# A minibinder interface with SecD

The starting design was an 80-residue helical minibinder set against the preprotein translocase subunit SecD from Pseudomonadota. Everything said here about structures, contacts and outcomes came from computational prediction, not measurement.

Target sequence, possibly a single domain: MRAEQLLPDDQDRLDAGDTTIRKGTVGAFLINARVLTDPHASTDERARAEADVLDALPALRALGLFDVLDVRDRALRAWLDAH

Starting design: SEERQFKKFLILKEFISYYAKSGDEEVLRLFFPEDLVREIVEIAEKYPGPEAKDLAAAVYVSKMEGISPEEVLEIVRKLQ

Modelled complex:
């Protein structure tokens, strides 16, 4: 039994936990993306931002963020594509 | 579809909300061409209230989907 099978009518889009994740998901990504593109970010700040984006990537892709928006920063795009 | 357009509206509204809170125009340049960055900034400056986010998101979805901003807002009201 999968979690999405327990709520088929409530989650006709199959986005279990969607409301909680979506509330902060985009904002958190923007904060992390700014760190990853900031030439003055420390090594520790970059590592934390990378780990947080990697953990969020499945949710961001399920949300369809990258279907709506193009990542225009070349280094950030290459990093996202590699993962 | 109206669900896809609603999703685009919600995502763009979150971006605009981030800009409105942070003042960080550079985050917009990571995702938007300069002409659109300027348009988002102009809307945020012209409409200081919470409605500016809905208007900006609706205008942008309107440009992406080829429907009027009024149609976008109607879809949002329907699907909320």
């Amino acid at each position: 039994m999968r979690a999405e099978q327990l709520l088929p009518d409530d989650q006709d889009r199959l986005d279990a936990g969607d409301t909680t994740i979506r509330k902060g998901t985009v904002g958190a990504f923007l904060i992390n993306a700014r760190v990853l593109t900031d030439p003055h970010a420390s090594t520790d700040e970059r590592a934390r931002a990378e780990a947080d984006v990697l953990d969020a990537l499945p949710a961001l892709r399920a949300l369809g963020l990258f279907d709506v928006l193009d990542v225009r920063d070349r280094a950030l795009r290459a990093w996202l594509d590699a993962h | 579809s109206e669900e896809r357009q609603f999703k685009k509206f919600l995502i763009l509204k979150e971006f605009i909300s981030y800009y409105a809170k942070s003042g960080d125009e550079e985050v917009l340049r990571l995702f938007f061409p300069e002409d659109l960055v300027r348009e988002i900034v102009e809307i945020a400056e012209k409409y200081p209230g919470p409605e500016a986010k809905d208007l900006a998101a609706a205008v942008y979805v309107s440009k992406m989907e080829g429907i009027s901003p009024e149609e976008v807002l109607e879809i949002v009201r329907k699907l909320q």

The binder presented its first two helices to the target. On helix 1, I11 lay against target L63, L65 and V68, while F15 met target V26, L30, L65 and L69. On helix 2, F31 sat among target F29, L30, L69 and V71. Binder D24 formed a salt bridge with target R34, and binder L30 shared a backbone hydrogen bond with target R72.

Each mutant was made from, and compared with, the best binder so far, called the reference.

## Helices 1 and 2 against the target's nonpolar surface

I11S/V27L/F31Q was flagged for a large predicted loss of affinity. The mutant could not be placed reliably on the target. Two hydrophobic contact residues, binder I11 and F31, had become polar, which probably undermined the packing, although the three mutations were not tested separately.

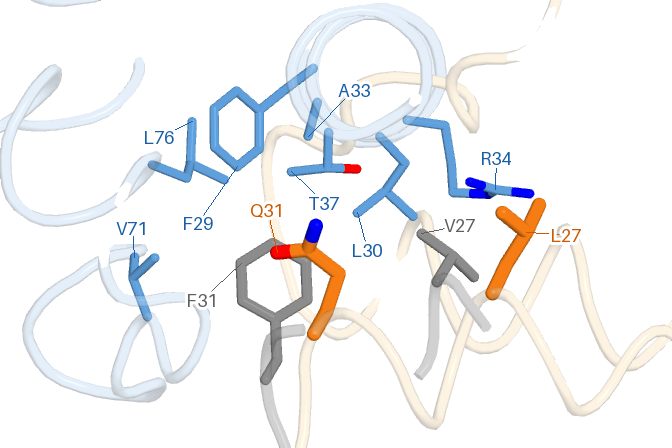
F31Q and V27L are laid onto the earlier pose near target F29, L30, R34 and V71, with old side chains gray, new ones orange and target residues blue. In every panel, a dashed line is a polar contact in that particular model; a bond that most other predictions lack is treated as absent in the text.

The model suggested that I11L/V27I left affinity about where it was, so the reference stood. Binder L11 kept only target L63 of its former partners, while I27 still met target L30 and R34. New contacts, including those of binder L12 and M64 with target V68, may have compensated.

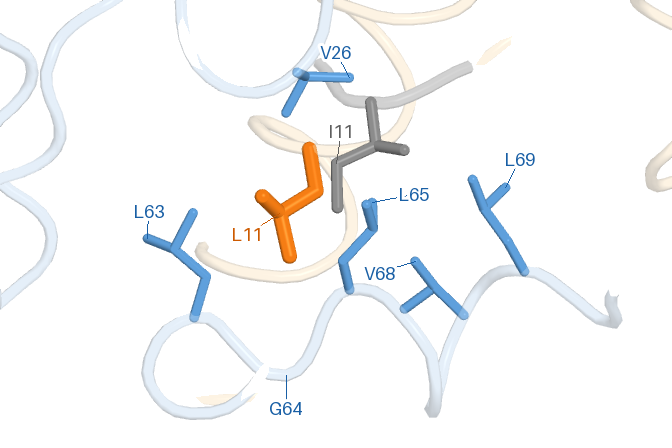
I11L is shown beside target L63, L65 and V68.

Versus the reference, K7L/L30Q was probably the weaker binder. Binder L7 settled against target L63 and V68. Binder Q30 kept the backbone bond to target R72 and the contact with target T37, but lost target A33 and D73. Losing the leucine's packing may have outweighed the gain on helix 1.

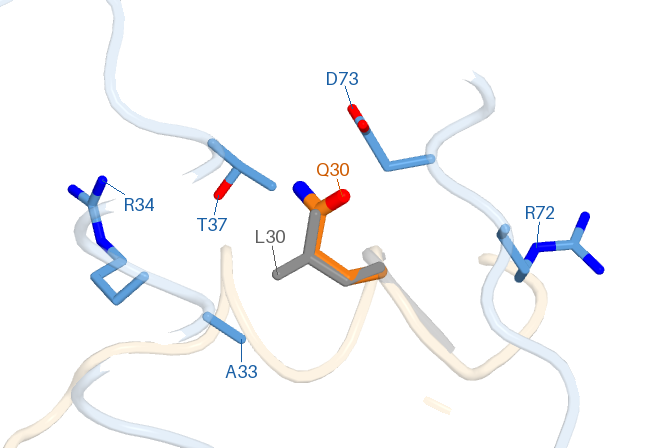
L30Q is shown with target A33, T37, R72 and D73.

F15Y: a worse binder in the prediction. The ring still met target L30 and L69 but no longer reached target V26 or L65, and binder L30 and P33 also lost contacts. The added hydroxyl was presumably a poor match for such nonpolar surroundings.

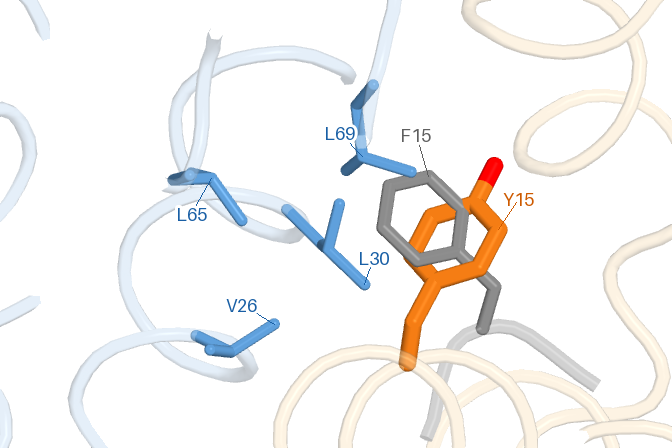
F15Y is shown among target V26, L30, L65 and L69.

## The aromatic contacts around target L30

F31R drew a flag for a large predicted drop in affinity. Where binder F31 had rested on target F29, L30, L69 and V71, the arginine mutant gave no dependable complex. Burying a charge among those hydrocarbon side chains was probably too costly.

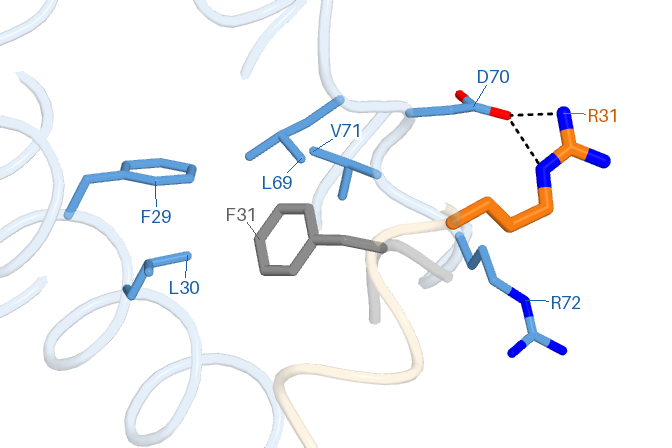
F31R is shown with target F29, L30, L69 and V71.

According to the model, E14L/F31N left affinity far lower than before. No convincing bound arrangement emerged. Binder E14 had touched target V26 and its replacement may have contributed, but a small polar asparagine was also unlikely to fill the site vacated by binder F31.

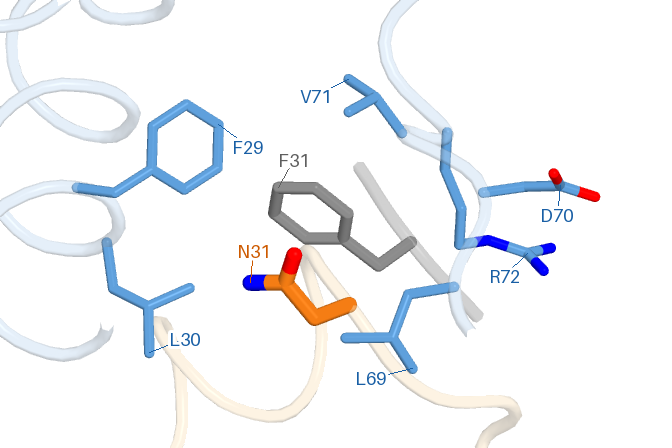
F31N is shown near target F29, L30, L69 and V71.

Against the reference, Y18F/V27I/Y47D was predicted to bind about equally well and was not kept. Binder F18 retained target L30 and I31 and added target G27, suggesting that the tyrosine hydroxyl was dispensable. Binder I27 kept the valine's partners, and position 47 made no lasting contact in either form.

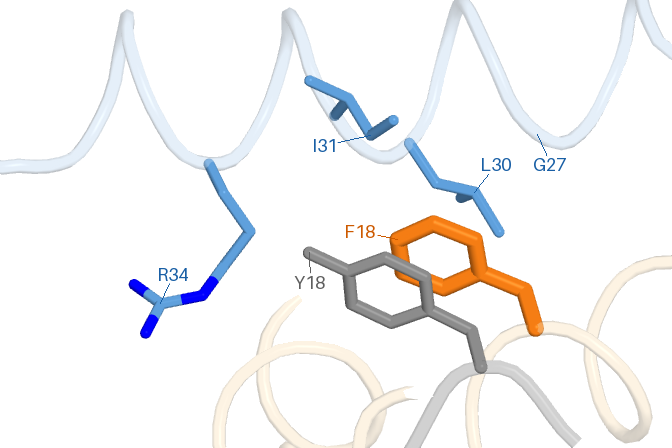
Y18F is shown beside target G27, L30, I31 and R34.

F31Y/F32D/M64I: a far worse binder, as modelled. Its position on the target was unresolved. Binder F32 had leaned on target L69, while M64 had only grazed target V68. A hydroxyl and a carboxylate introduced beside the same nonpolar patch were plausible causes, though neither was isolated.

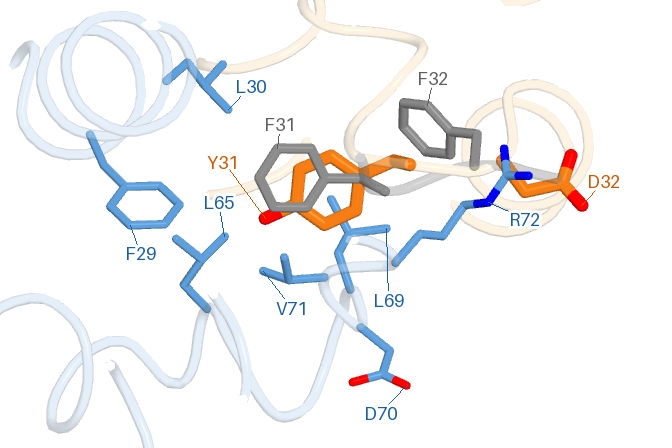
F31Y and F32D are shown with target F29, L30, L69 and V71.

## Helix 3 and the stretch facing target V26

L36E was flagged for a predicted affinity gain and became the reference. Neither side chain at this helix 3 position held a steady contact with the target. Elsewhere, binder I11 lost target V68 and binder F15 lost target L65, so the contacts did not explain the improvement.

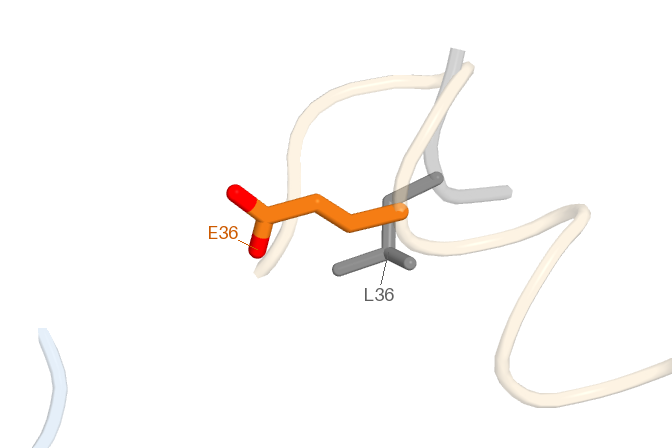
L36E is shown with no target residue close enough to draw.

The model put affinity higher than before with E14D/S22T, and both mutations were carried forward. Binder D14 still touched target V26, position 22 remained without a stable partner, and binder I11 lost target L63. A shorter side chain at 14 may have fitted more easily, but the contacts did not single out either mutation.

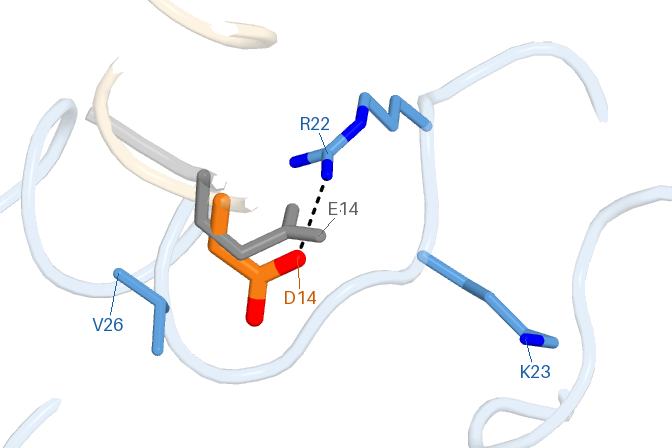
E14D is shown near target R22, K23 and V26.

Versus this reference, D14Y/F15K/F32W was predicted to be much the weaker binder. It had no trustworthy placement. Lysine put a charge where binder F15 had met target V26, L30 and L69, while the other mutations added bulk beside target V26 and L69. Any of these could have disrupted the fit.

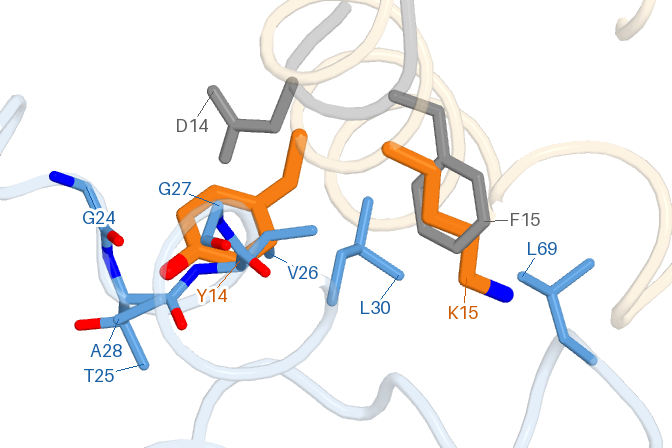
F15K and D14Y are laid onto the earlier pose near target V26, G27, L30 and L69.

## The flanks at target R34 and V68, and the supporting helices

V27I/M64I: a worse binder by prediction. Binder I27 added target A33 to the valine's contacts with target L30 and R34, but binder L30 lost its own contact with that alanine. Position 64 had no steady partner before or after. The larger residue at 27 may have crowded its neighbor.

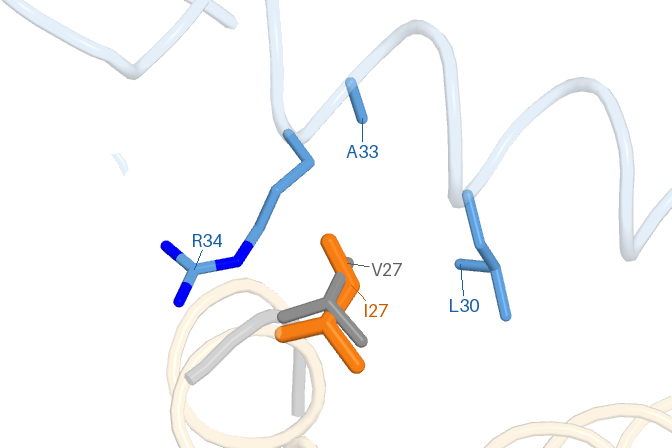
V27I is shown against target L30, A33 and R34.

The flag on K7R/I11K/K21R was for a large computed loss of affinity. Binder position 11 exchanged target L65 for target V68, and neither new arginine found a lasting partner. A charge facing this hydrophobic stretch was the likeliest problem, although I11K was not tested alone.

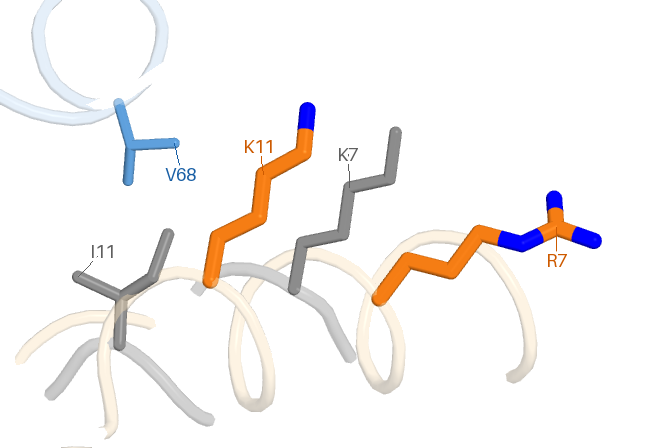
I11K and K7R are shown near target V68, with the old binder laid onto the new pose.

The model suggested that V41E lowered affinity. Binder position 41 had no consistent target contact either way, and binder I11 and F31 actually gained packing, so the interface offered no explanation. Glutamate may have disturbed the binder's own fold around helix 3.

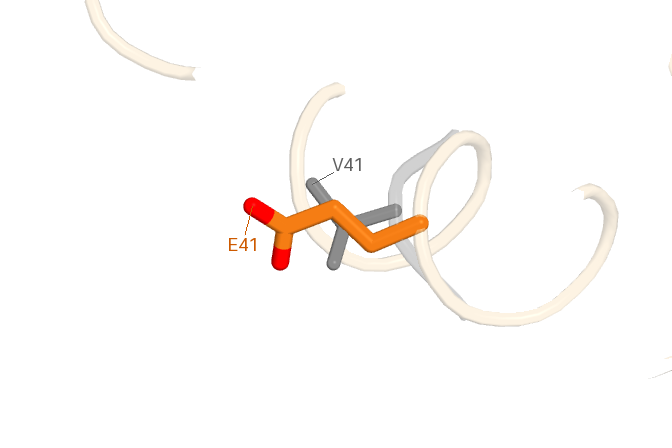
V41E is shown without any target residue in drawing range.

Compared with the reference, M64I was probably an equally good binder, and it was not adopted. Neither methionine nor isoleucine engaged the target steadily. This pointed to V27I as the liability in V27I/M64I, even though it had been tolerated in earlier combinations.

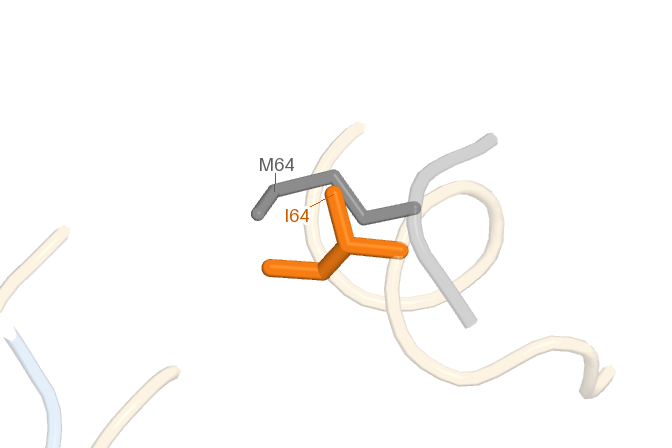
M64I is shown with no target residue near enough to include.

## The rim near target T37 and V26

K8L/D14G/E26R: a better binder in the model, and the new reference. Binder L8 rested on target V68, which the lysine had only brushed, while G14 eased away from target V26. Binder E26 had lain against target R34, whereas R26 hydrogen-bonded to the backbones of target R34 and T37 and to that threonine's side chain.

Binder K7 also gained a hydrogen bond to the backbone of target A62, and binder K7 and L10 reached target L63. Better nonpolar packing, less bulk at 14 and arginine's long reach as a hydrogen-bond donor could each have helped.

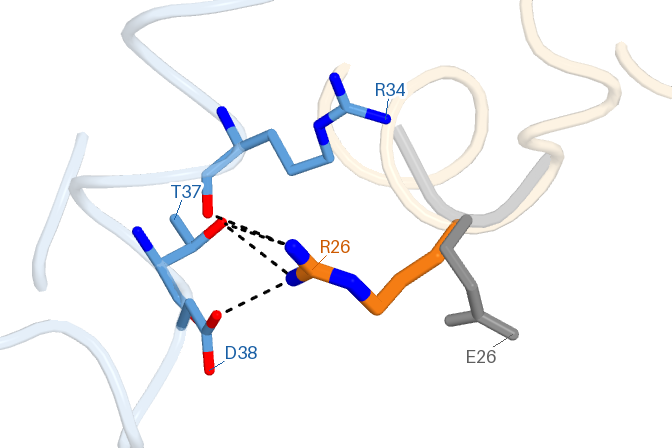
E26R is shown with target R34, T37 and D38.

V27A was flagged for a predicted loss of affinity. Alanine still touched target L30 and R34, but the hydrogen bonds from binder K7 and R26 to the target backbone disappeared. Valine may have acted as a spacer that kept those groups aligned.

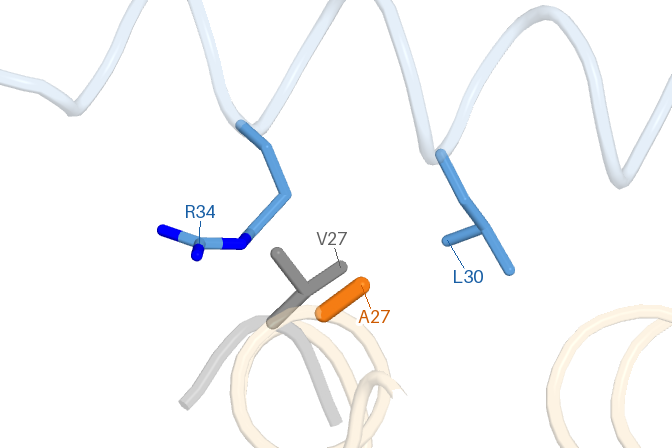
V27A is shown beside target L30 and R34.

The model indicated that G14L left affinity far lower than before. Glycine had only skimmed target V26 and L30, whereas leucine pressed on target K23 and V26, and the binder shifted. Binder K7 and L10 lost target L63, and the bond to target A62 broke. The added bulk apparently kept helix 1 from seating as it had.

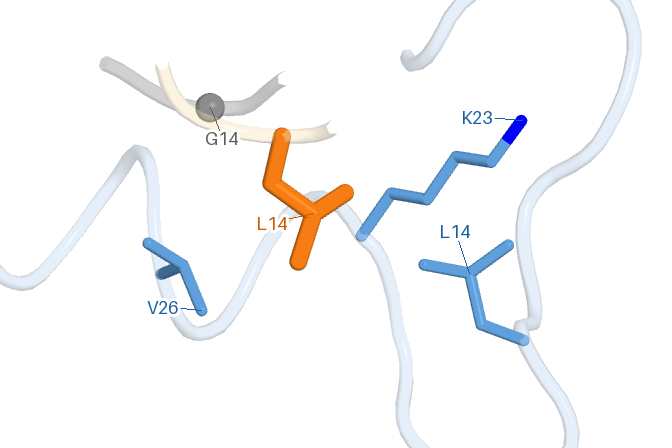
G14L is shown near target L14, K23 and V26.

## The interface as a whole

The best design carried K8L/E14G/S22T/E26R/L36E relative to the start. It was predicted to bind far better than the starting design, with a confidently modelled interface.

Final design: SEERQFKLFLILKGFISYYAKTGDERVLRLFFPEDEVREIVEIAEKYPGPEAKDLAAAVYVSKMEGISPEEVLEIVRKLQ

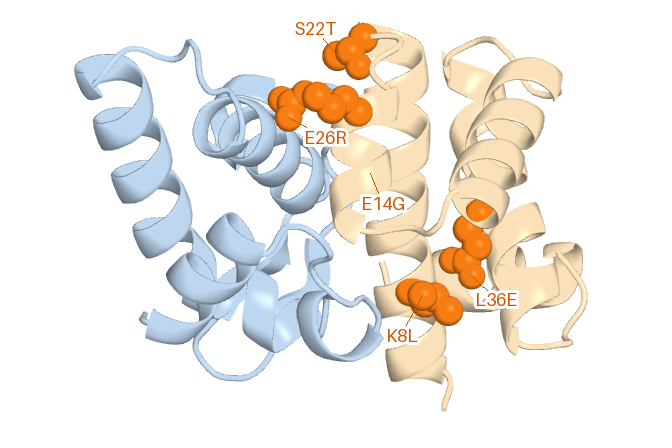
The final complex is shown with the target pale blue, the binder pale orange and side chains that differ from the start as orange spheres.

The predictions favored a hydrophobic center, with phenylalanines at binder positions 15 and 31 flanking target L30 and an aliphatic residue at 11 facing target L63. Binder L30, F32 and an aromatic ring at 18 extended that surface, and valine was the most dependable size at 27. Position 14 did best when small, probably letting helix 1 lie close to the target.

Around this center, the favored design set binder L8 on target V68, paired binder D24 with target R34, and hydrogen-bonded to the target backbone through binder K7, R26 and L30. Away from the interface, glutamate was favored at binder position 36 but not at 41. The main things the predictions argued against were polar or charged replacements at binder positions 11, 15 and 31, even a single hydroxyl at 15, and a bulky side chain at 14.